Client: The target is a phage tail assembly chaperone from Zooshikellaceae.

Target sequence: MKFKIINYHRNTGSLDIELENGFKINIGLDSLIDEDNPTEQALIKAISRSLPEDAYFNRNIPEAPVISTMLNKLYNPVVTEDHSEISTWDIIRGHRNNLLRATDWTQMHDNKLSEELRKAWSSYRQKLRDIPQTNNEPQEVTWPIPPDTEGLDI

Starting minibinder: SSFEMFLKVVYDIETLPPEEIKAYVAKEGPKLPPDQQKIAVGIARSYPYIALIAERRRKELGQ

Predicted complex (target, then binder):
Amino acid sequence: MKFKIINYHRNTGSLDIELENGFKINIGLDSLIDEDNPTEQALIKAISRSLPEDAYFNRNIPEAPVISTMLNKLYNPVVTEDHSEISTWDIIRGHRNNLLRATDWTQMHDNKLSEELRKAWSSYRQKLRDIPQTNNEPQEVTWPIPPDTEGLDI
Amino acid sequence: SSFEMFLKVVYDIETLPPEEIKAYVAKEGPKLPPDQQKIAVGIARSYPYIALIAERRRKELGQ
């Protein structure tokens, strides 16, 4: 898939890349290169290895049109010192989000996973996203089993 | 409070080295109300395998 670098954020060390399918992604230089002053060809190779695979584009993406109204507004972070504002479902969603973040690597083209394993990881991640919709109570949550667990003490 | 204890247990499960999580939950989990213990055990079983799988992949890439 062809790509175009459309912005270089020097202060954060990241690139905005537009793909020919219309998707835009941001990639950090610290995930692309380990040395200063890479050649153009080294960058092309690194970016090519970091482009998302088809399963990334086929994932269920939640809709949040309210975010359009939040653009360019300044917010203070919410600091919660009283745990009574944190529900058990907030804990479930937080852990689900941690598992999603910890498995983002399975959706990158350079992960060296077989096509079968990539699809298995995509399916695992979809089950994670569906947890809040498929469970009535947080204590009923059964966490999906990740693929590739052979040889681990489960 | 029991909810503060629950938050601490979940935080510890998500931050401890993977090899320490099983023993930690066996020790601290029974101190929680039954529904909270269930959640903590589920989280404990789901989280460390992801870290171990990611570490195995890193080694396969020669890092």
């Amino acid at each position: 898939m062809k790509f175009k670098i459309i912005n270089y954020h020097r202060n954060t060390g990241s690139l905005d890349i537009e793909l020919e399918n219309g998707f835009k992604i941001n990639i950090g230089l610290d995930s692309l290169i380990d040395e200063d002053n890479p050649t153009e060809q080294a960058l092309i190779k690194a970016i090519s290895r970091s482009l998302p695979e088809d399963a990334y584009f086929n994932r269920n993406i939640p809709e949040a049109p309210v975010i359009s109204t939040m653009l360019n507004k300044l917010y203070n972070p919410v600091v919660t010192e009283d745990h009574s504002e944190i529900s058990t479902w907030d804990i479930i969603r937080g852990h689900r989000n941690n598992l999603l973040r910890a498995t983002d690597w399975t959706q990158m083209h350079d992960n060296k996973l077989s096509e079968e394993l990539r699809k298995a990881w995509s399916s695992y991640r979809q089950k994670l996203r569906d947890i809040p919709q498929t469970n009535n109570e947080p204590q009923e949550v059964t966490w999906p089993i990740p693929p590739d667990t052979e040889g681990l003490d489960i | 409070s029991s909810f503060e204890m629950f938050l601490k247990v979940v935080y510890d499960i998500e931050t401890l080295p993977p090899e320490e999580i099983k023993a930690y939950v066996a020790k601290e989990g029974p101190k929680l109300p039954p529904d909270q213990q269930k959640i903590a055990v589920g989280i404990a079983r789901s989280y460390p395998y992801i870290a171990l799988i990611a570490e195995r992949r890193r080694k396969e890439l020669g890092q």

Consultant: All the structures and binding effects here come from computation, not measurement.

Client: The first design has binder edits K22R and S46A. K22 has no steady target contact, while S46, in helix 3, hydrogen-bonds to target H95 and rests against W143. Describe the change in predicted affinity.

Consultant: Predicted affinity falls sharply, so the start remains the incumbent. The variant cannot be placed reliably on the target. Losing the serine hydroxyl that bonds to H95 is a plausible cause, though K22R may share the blame.

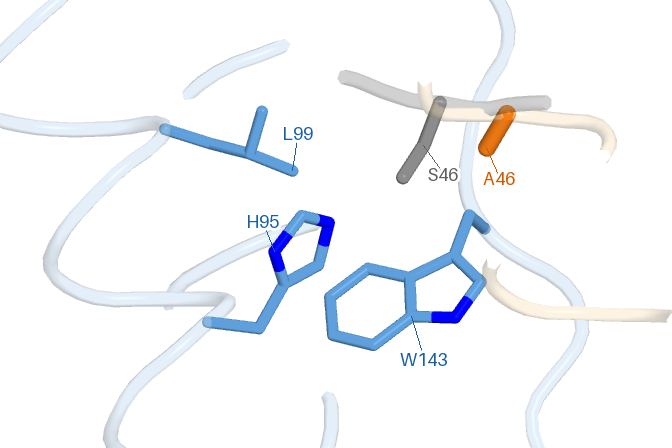
S46A laid onto the earlier pose near target H95, L99 and W143, with the old side chain gray, the new orange and target residues blue. Dashes in these pictures mark polar contacts in a single prediction; the text follows the consensus of the predictions, so the two can differ.

Client: In helix 3, Y49 lies against target P146, L152 and I154, and R57 against target W105. In the model, do Y49M and R57W tighten or loosen the complex?

Consultant: They loosen it and are dropped. M49 touches target P146, T149 and I154, while W57 keeps target W105 and adds L113, L117 and a hydrogen bond to D148. However, binder F3 and F6 lose contacts, so the local gains may come at the expense of helix 1 packing.

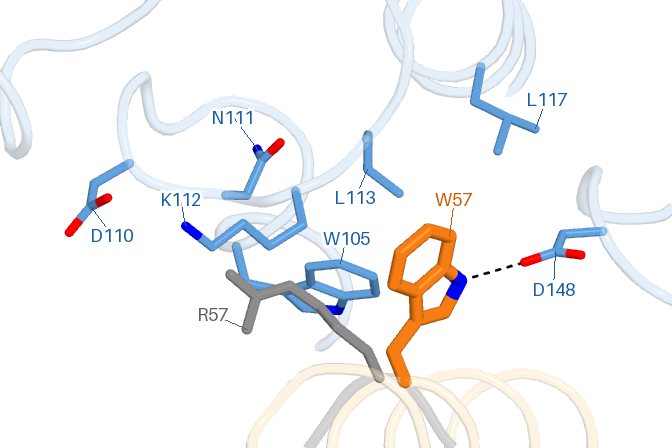
R57W among target W105, L113, L117 and D148.

Client: E4, in helix 1, has no steady partner, and L52, in helix 3, touches target L152. What happens to binding with E4W and L52I?

Consultant: It is predicted to stay about level, so the incumbent stands. W4 reaches target H83 and I52 keeps target L152, as expected of a similar hydrophobic side chain. Binder R56 loses its salt bridge to target D148, perhaps offsetting any gain.

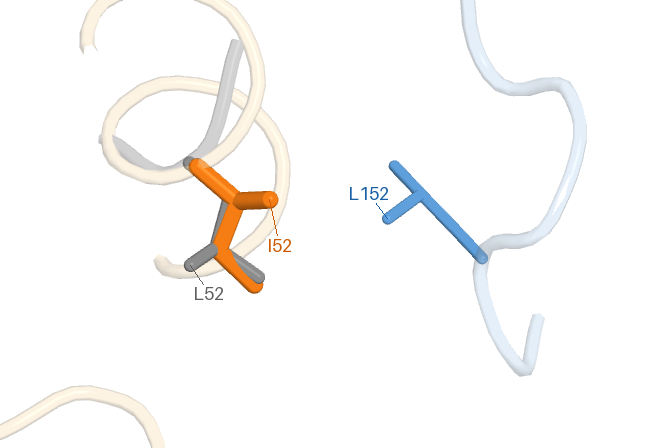
L52I beside target L152.

Client: L7, in helix 1, contacts target I91, and L61, late in helix 3, contacts target K112. Would a design with L7K and L61Y outcompete the incumbent?

Consultant: Yes, the predictions suggest it would, and both edits carry forward. K7 only grazes target S84 and I91. Y61 keeps target K112 and hydrogen-bonds to the backbone there and at L113, which a leucine side chain cannot do. Binder F3 and K38 also gain contacts. Either edit could be responsible.

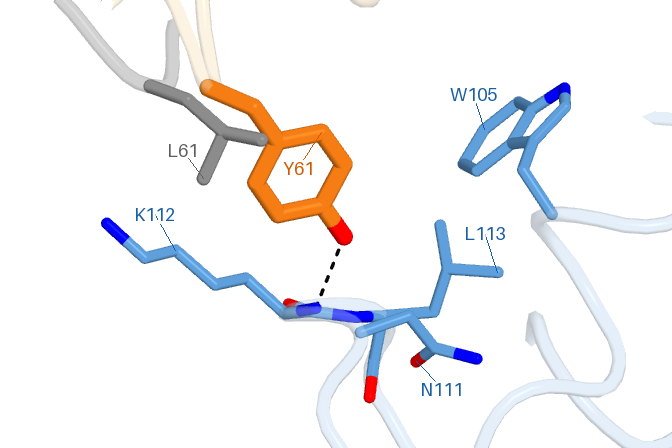
L61Y beside target K112 and L113.

Client: E14, in helix 1, hydrogen-bonds to target H95 and N98, and Y61 has those backbone bonds. Describe the change in predicted affinity from E14D and Y61R.

Consultant: Predicted affinity falls, and neither is kept. D14 hardly reaches target H95 and N98, and R61 finds no lasting partner. Aspartate keeps the charge but may be too short for glutamate's bonds, although the two edits' effects cannot be separated.

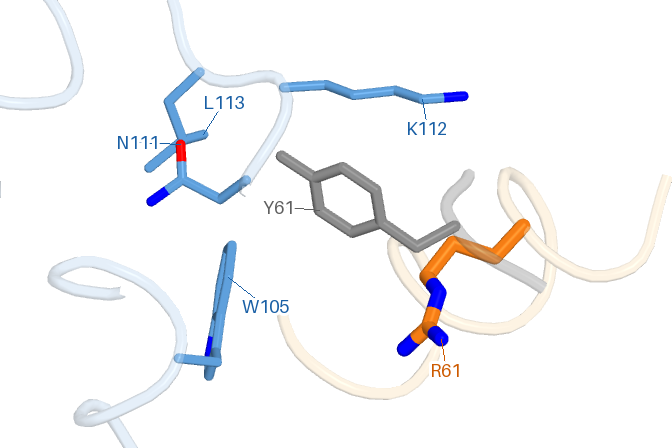
Y61R near target K112 and L113.

Client: D35, early in helix 3, leans on target Q139. Does D35K tighten or loosen the modelled complex?

Consultant: Neither; it is essentially unchanged, and D35 stays. K35 still meets target Q139, though binder F3 loses contacts. The neutral glutamine seems to accept either charge beside it.

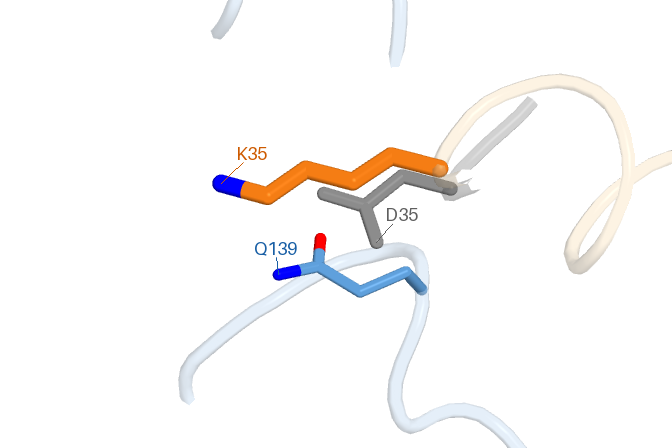
D35K beside target Q139.

Client: Y49 covers target P146, L152 and I154, and Y61 bonds to the target backbone at K112 and L113. What happens to binding with Y49E and Y61L?

Consultant: By the predictions, it likely stays put, as does the incumbent. E49 merely brushes target P146, L61 has no steady contact, and binder R56 loses its salt bridge. The contacts don't explain this tolerance, but neither tyrosine looks indispensable.

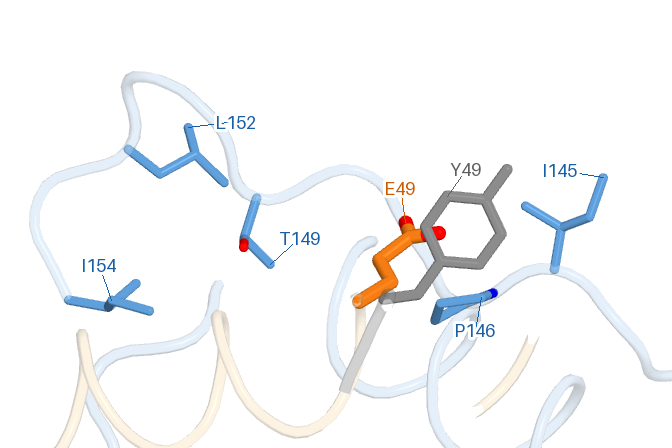
Y49E near target P146, L152 and I154.

Client: I39, in helix 3, sits against target P138 and Q139. Would the I39Q design outcompete the incumbent?

Consultant: No, it is predicted to lose by a wide margin. Yet Q39 touches target I92 and hydrogen-bonds to W143 and the backbone of P138 and V141. Those bonds probably fail to repay the cost of taking an amide out of water to replace a hydrophobic side chain.

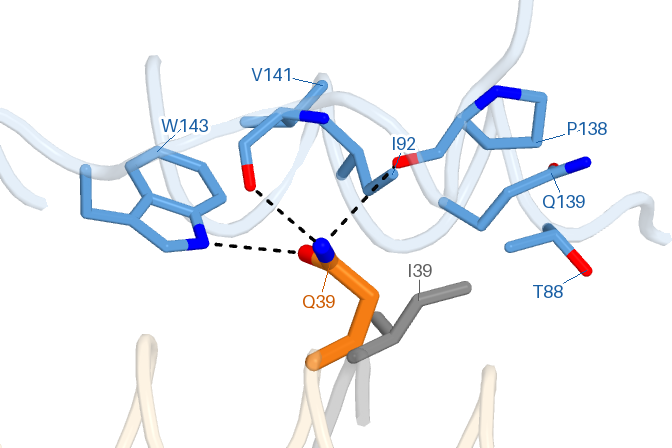
I39Q among target I92, P138, Q139, V141 and W143.

Client: With D35 still on target Q139 and Y61 on target K112 and L113, describe the change in predicted affinity from D35A and Y61Q.

Consultant: Predicted affinity holds steady, and neither is adopted. A35 scarcely meets target Q139, while Q61 touches target K112 without the backbone bonds. Again, those bonds appear optional.

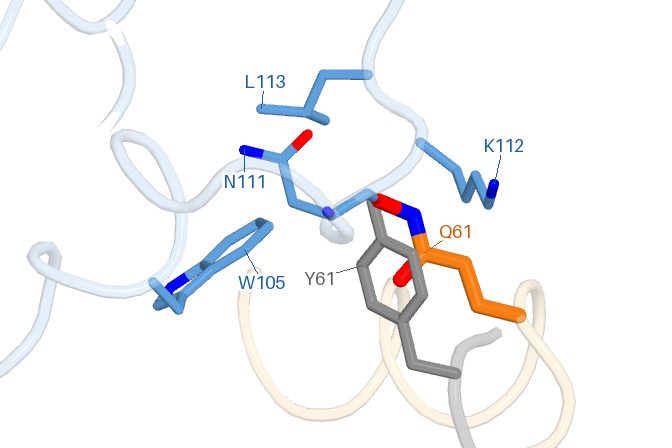
Y61Q near target K112 and L113.

Client: P48, in helix 3, only grazes target I154. In the model, does P48L tighten or loosen the complex?

Consultant: It tightens it greatly, giving a new incumbent. L48 packs against target I154. Binder K22 now reaches I154 too and bonds to the backbone of target D153, while the backbone of binder I43 bonds to target H95. Leucine likely offers the target's tail a better hydrophobic surface, and removing proline, which lacks a backbone NH, may also steady the helix.

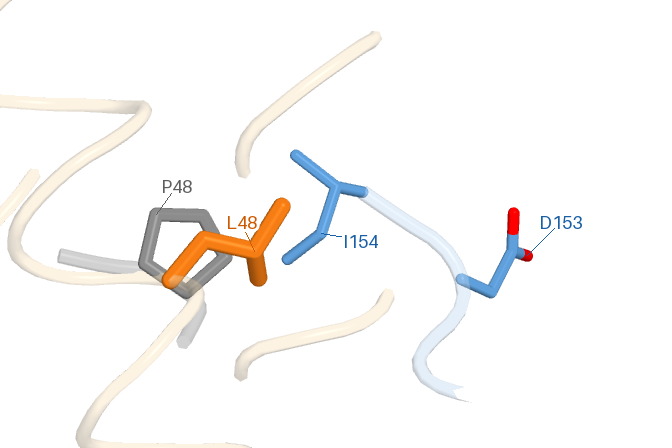
P48L beside target D153 and I154.

Client: Besides that backbone bond, I43 in helix 3 packs against target H95 and W143. What happens to binding with I43N?

Consultant: It is expected to stay about the same, so I43 remains. N43 retains the contacts with target H95 and hydrogen-bonds to W143, which may compensate for lost packing.

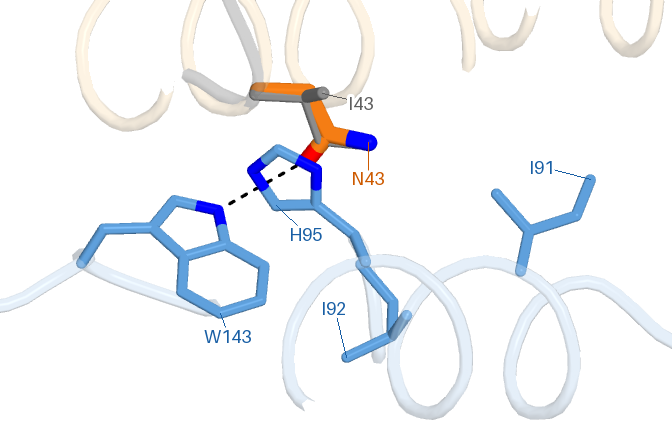
I43N near target H95 and W143.

Client: E14 still bonds to target H95 and N98. Would the E14Y design outcompete the incumbent?

Consultant: Plausibly not; they look evenly matched in the model, and E14 stays. Y14 packs against target H95 and bonds to it, but loses N98, and some contacts slip elsewhere. Taken with E14D, this suggests that reaching H95 matters more than charge.

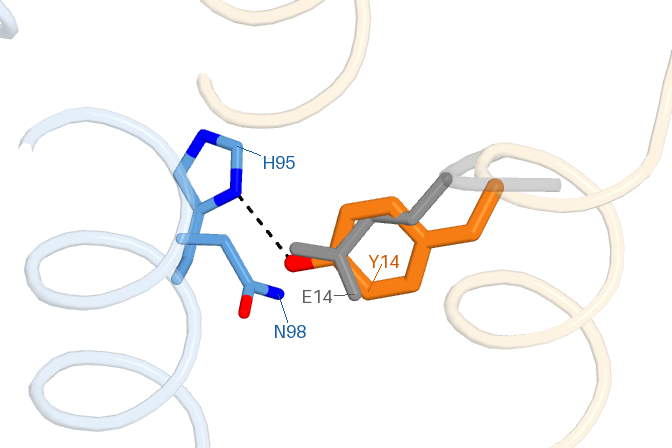
E14Y near target H95 and N98.

Client: Back at I43, against target H95 and W143, describe the change in predicted affinity from I43L.

Consultant: Predicted affinity barely moves, and the incumbent stands. L43 keeps the same partners, probably because it matches isoleucine in size and hydrophobicity. Helix 1 loses contacts with target T88 and N98 at no evident cost.

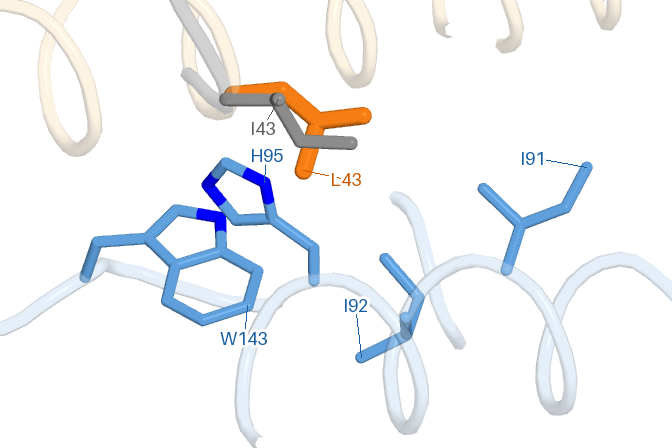
I43L near target H95 and W143.

Client: K7 skims target I91, and R45, in helix 3, rests on target I154. Do K7T and R45K tighten or loosen the modelled complex?

Consultant: Neither, so they are not carried forward. T7 packs against target I91 and K45 keeps target I154, though binder I43 loses its backbone bond. Lysine plausibly stands in for arginine's long chain, and position 7 seems not to require a charge.

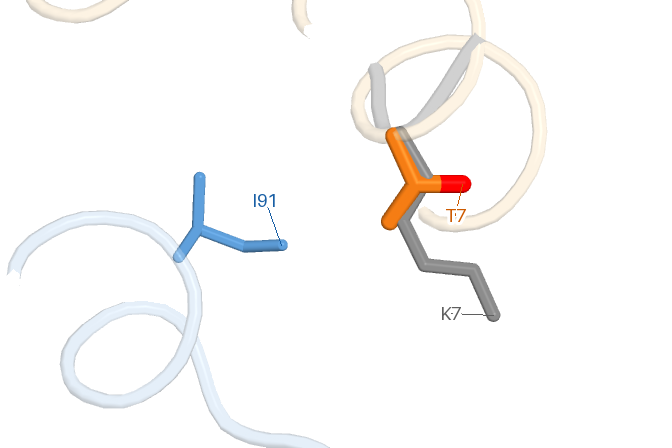
K7T beside target I91.

Client: Y49 now contacts target I145, P146, T149 and I154, and L52 contacts target L152 and D153. What happens to binding with Y49S and L52E?

Consultant: It is predicted to go down, and both are dropped. S49 retains target P146 and I154, and E52 target L152, but binder K22 and L48 no longer pack against I154. Since Y49E was tolerated in an earlier pair, a negative charge near the target's acidic tail is a suspect, though serine's small size may contribute.

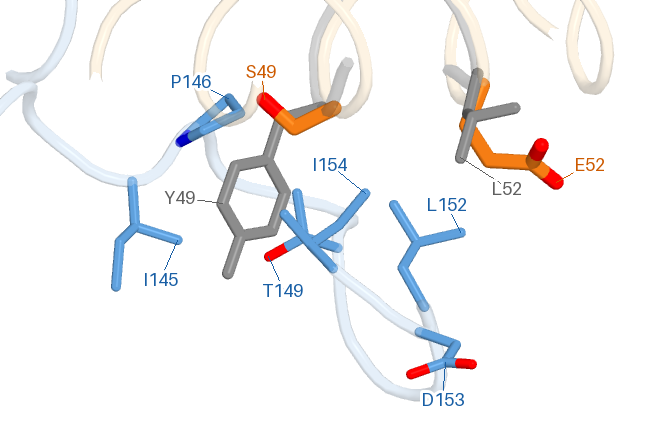
Y49S and L52E near target I145, P146, T149, L152, D153 and I154.

Client: R45 still lies on target I154. Would the R45M design outcompete the incumbent?

Consultant: Plausibly not; predicted binding is about equal, and R45 stays. M45 makes only glancing contact with target I154, and binder K22 and L52 lose their links to target D153. Those links may therefore add little individually.

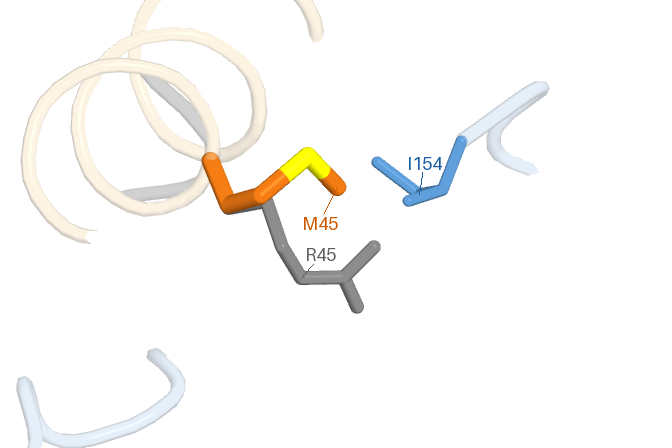
R45M beside target I154.

Client: Which design is best overall?

Consultant: The one carrying L7K, P48L and L61Y. It is predicted to bind far better than the start, with a confidently modelled interface.

Its sequence: SSFEMFKKVVYDIETLPPEEIKAYVAKEGPKLPPDQQKIAVGIARSYLYIALIAERRRKEYGQ

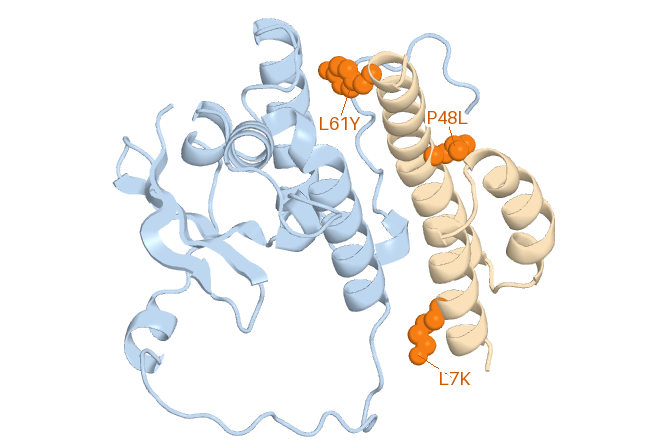
The final complex, with the target pale blue, the binder pale orange and the side chains from L7K, P48L and L61Y as orange spheres.

Client: What does this target want from a binder?

Consultant: The predictions favor a largely hydrophobic face on helix 3. The clearest evidence, from single edits, supports leucine at 48 against target I154 and isoleucine at 39 against target P138 and Q139. Binder I50 and I53 cover target W121 and P146, and binder F3, F6 and V10 gather around target I91, though none of these was edited.

At target H95, they appear to favor hydrogen-bonding partners: serine at 46 and a side chain at 14 long enough to reach, such as glutamate or tyrosine. A hydrophobic residue at 52 seems to suit target L152. These preferences rest largely on paired edits and are less certain. Binder positions 7, 35, 43, 45 and 61 accept varied side chains.

They disfavor proline at 48 and glutamine at 39, along with the pairs K22R with S46A, Y49M with R57W, E14D with Y61R, and Y49S with L52E. Extra hydrogen bonds alone do not ensure better predicted binding.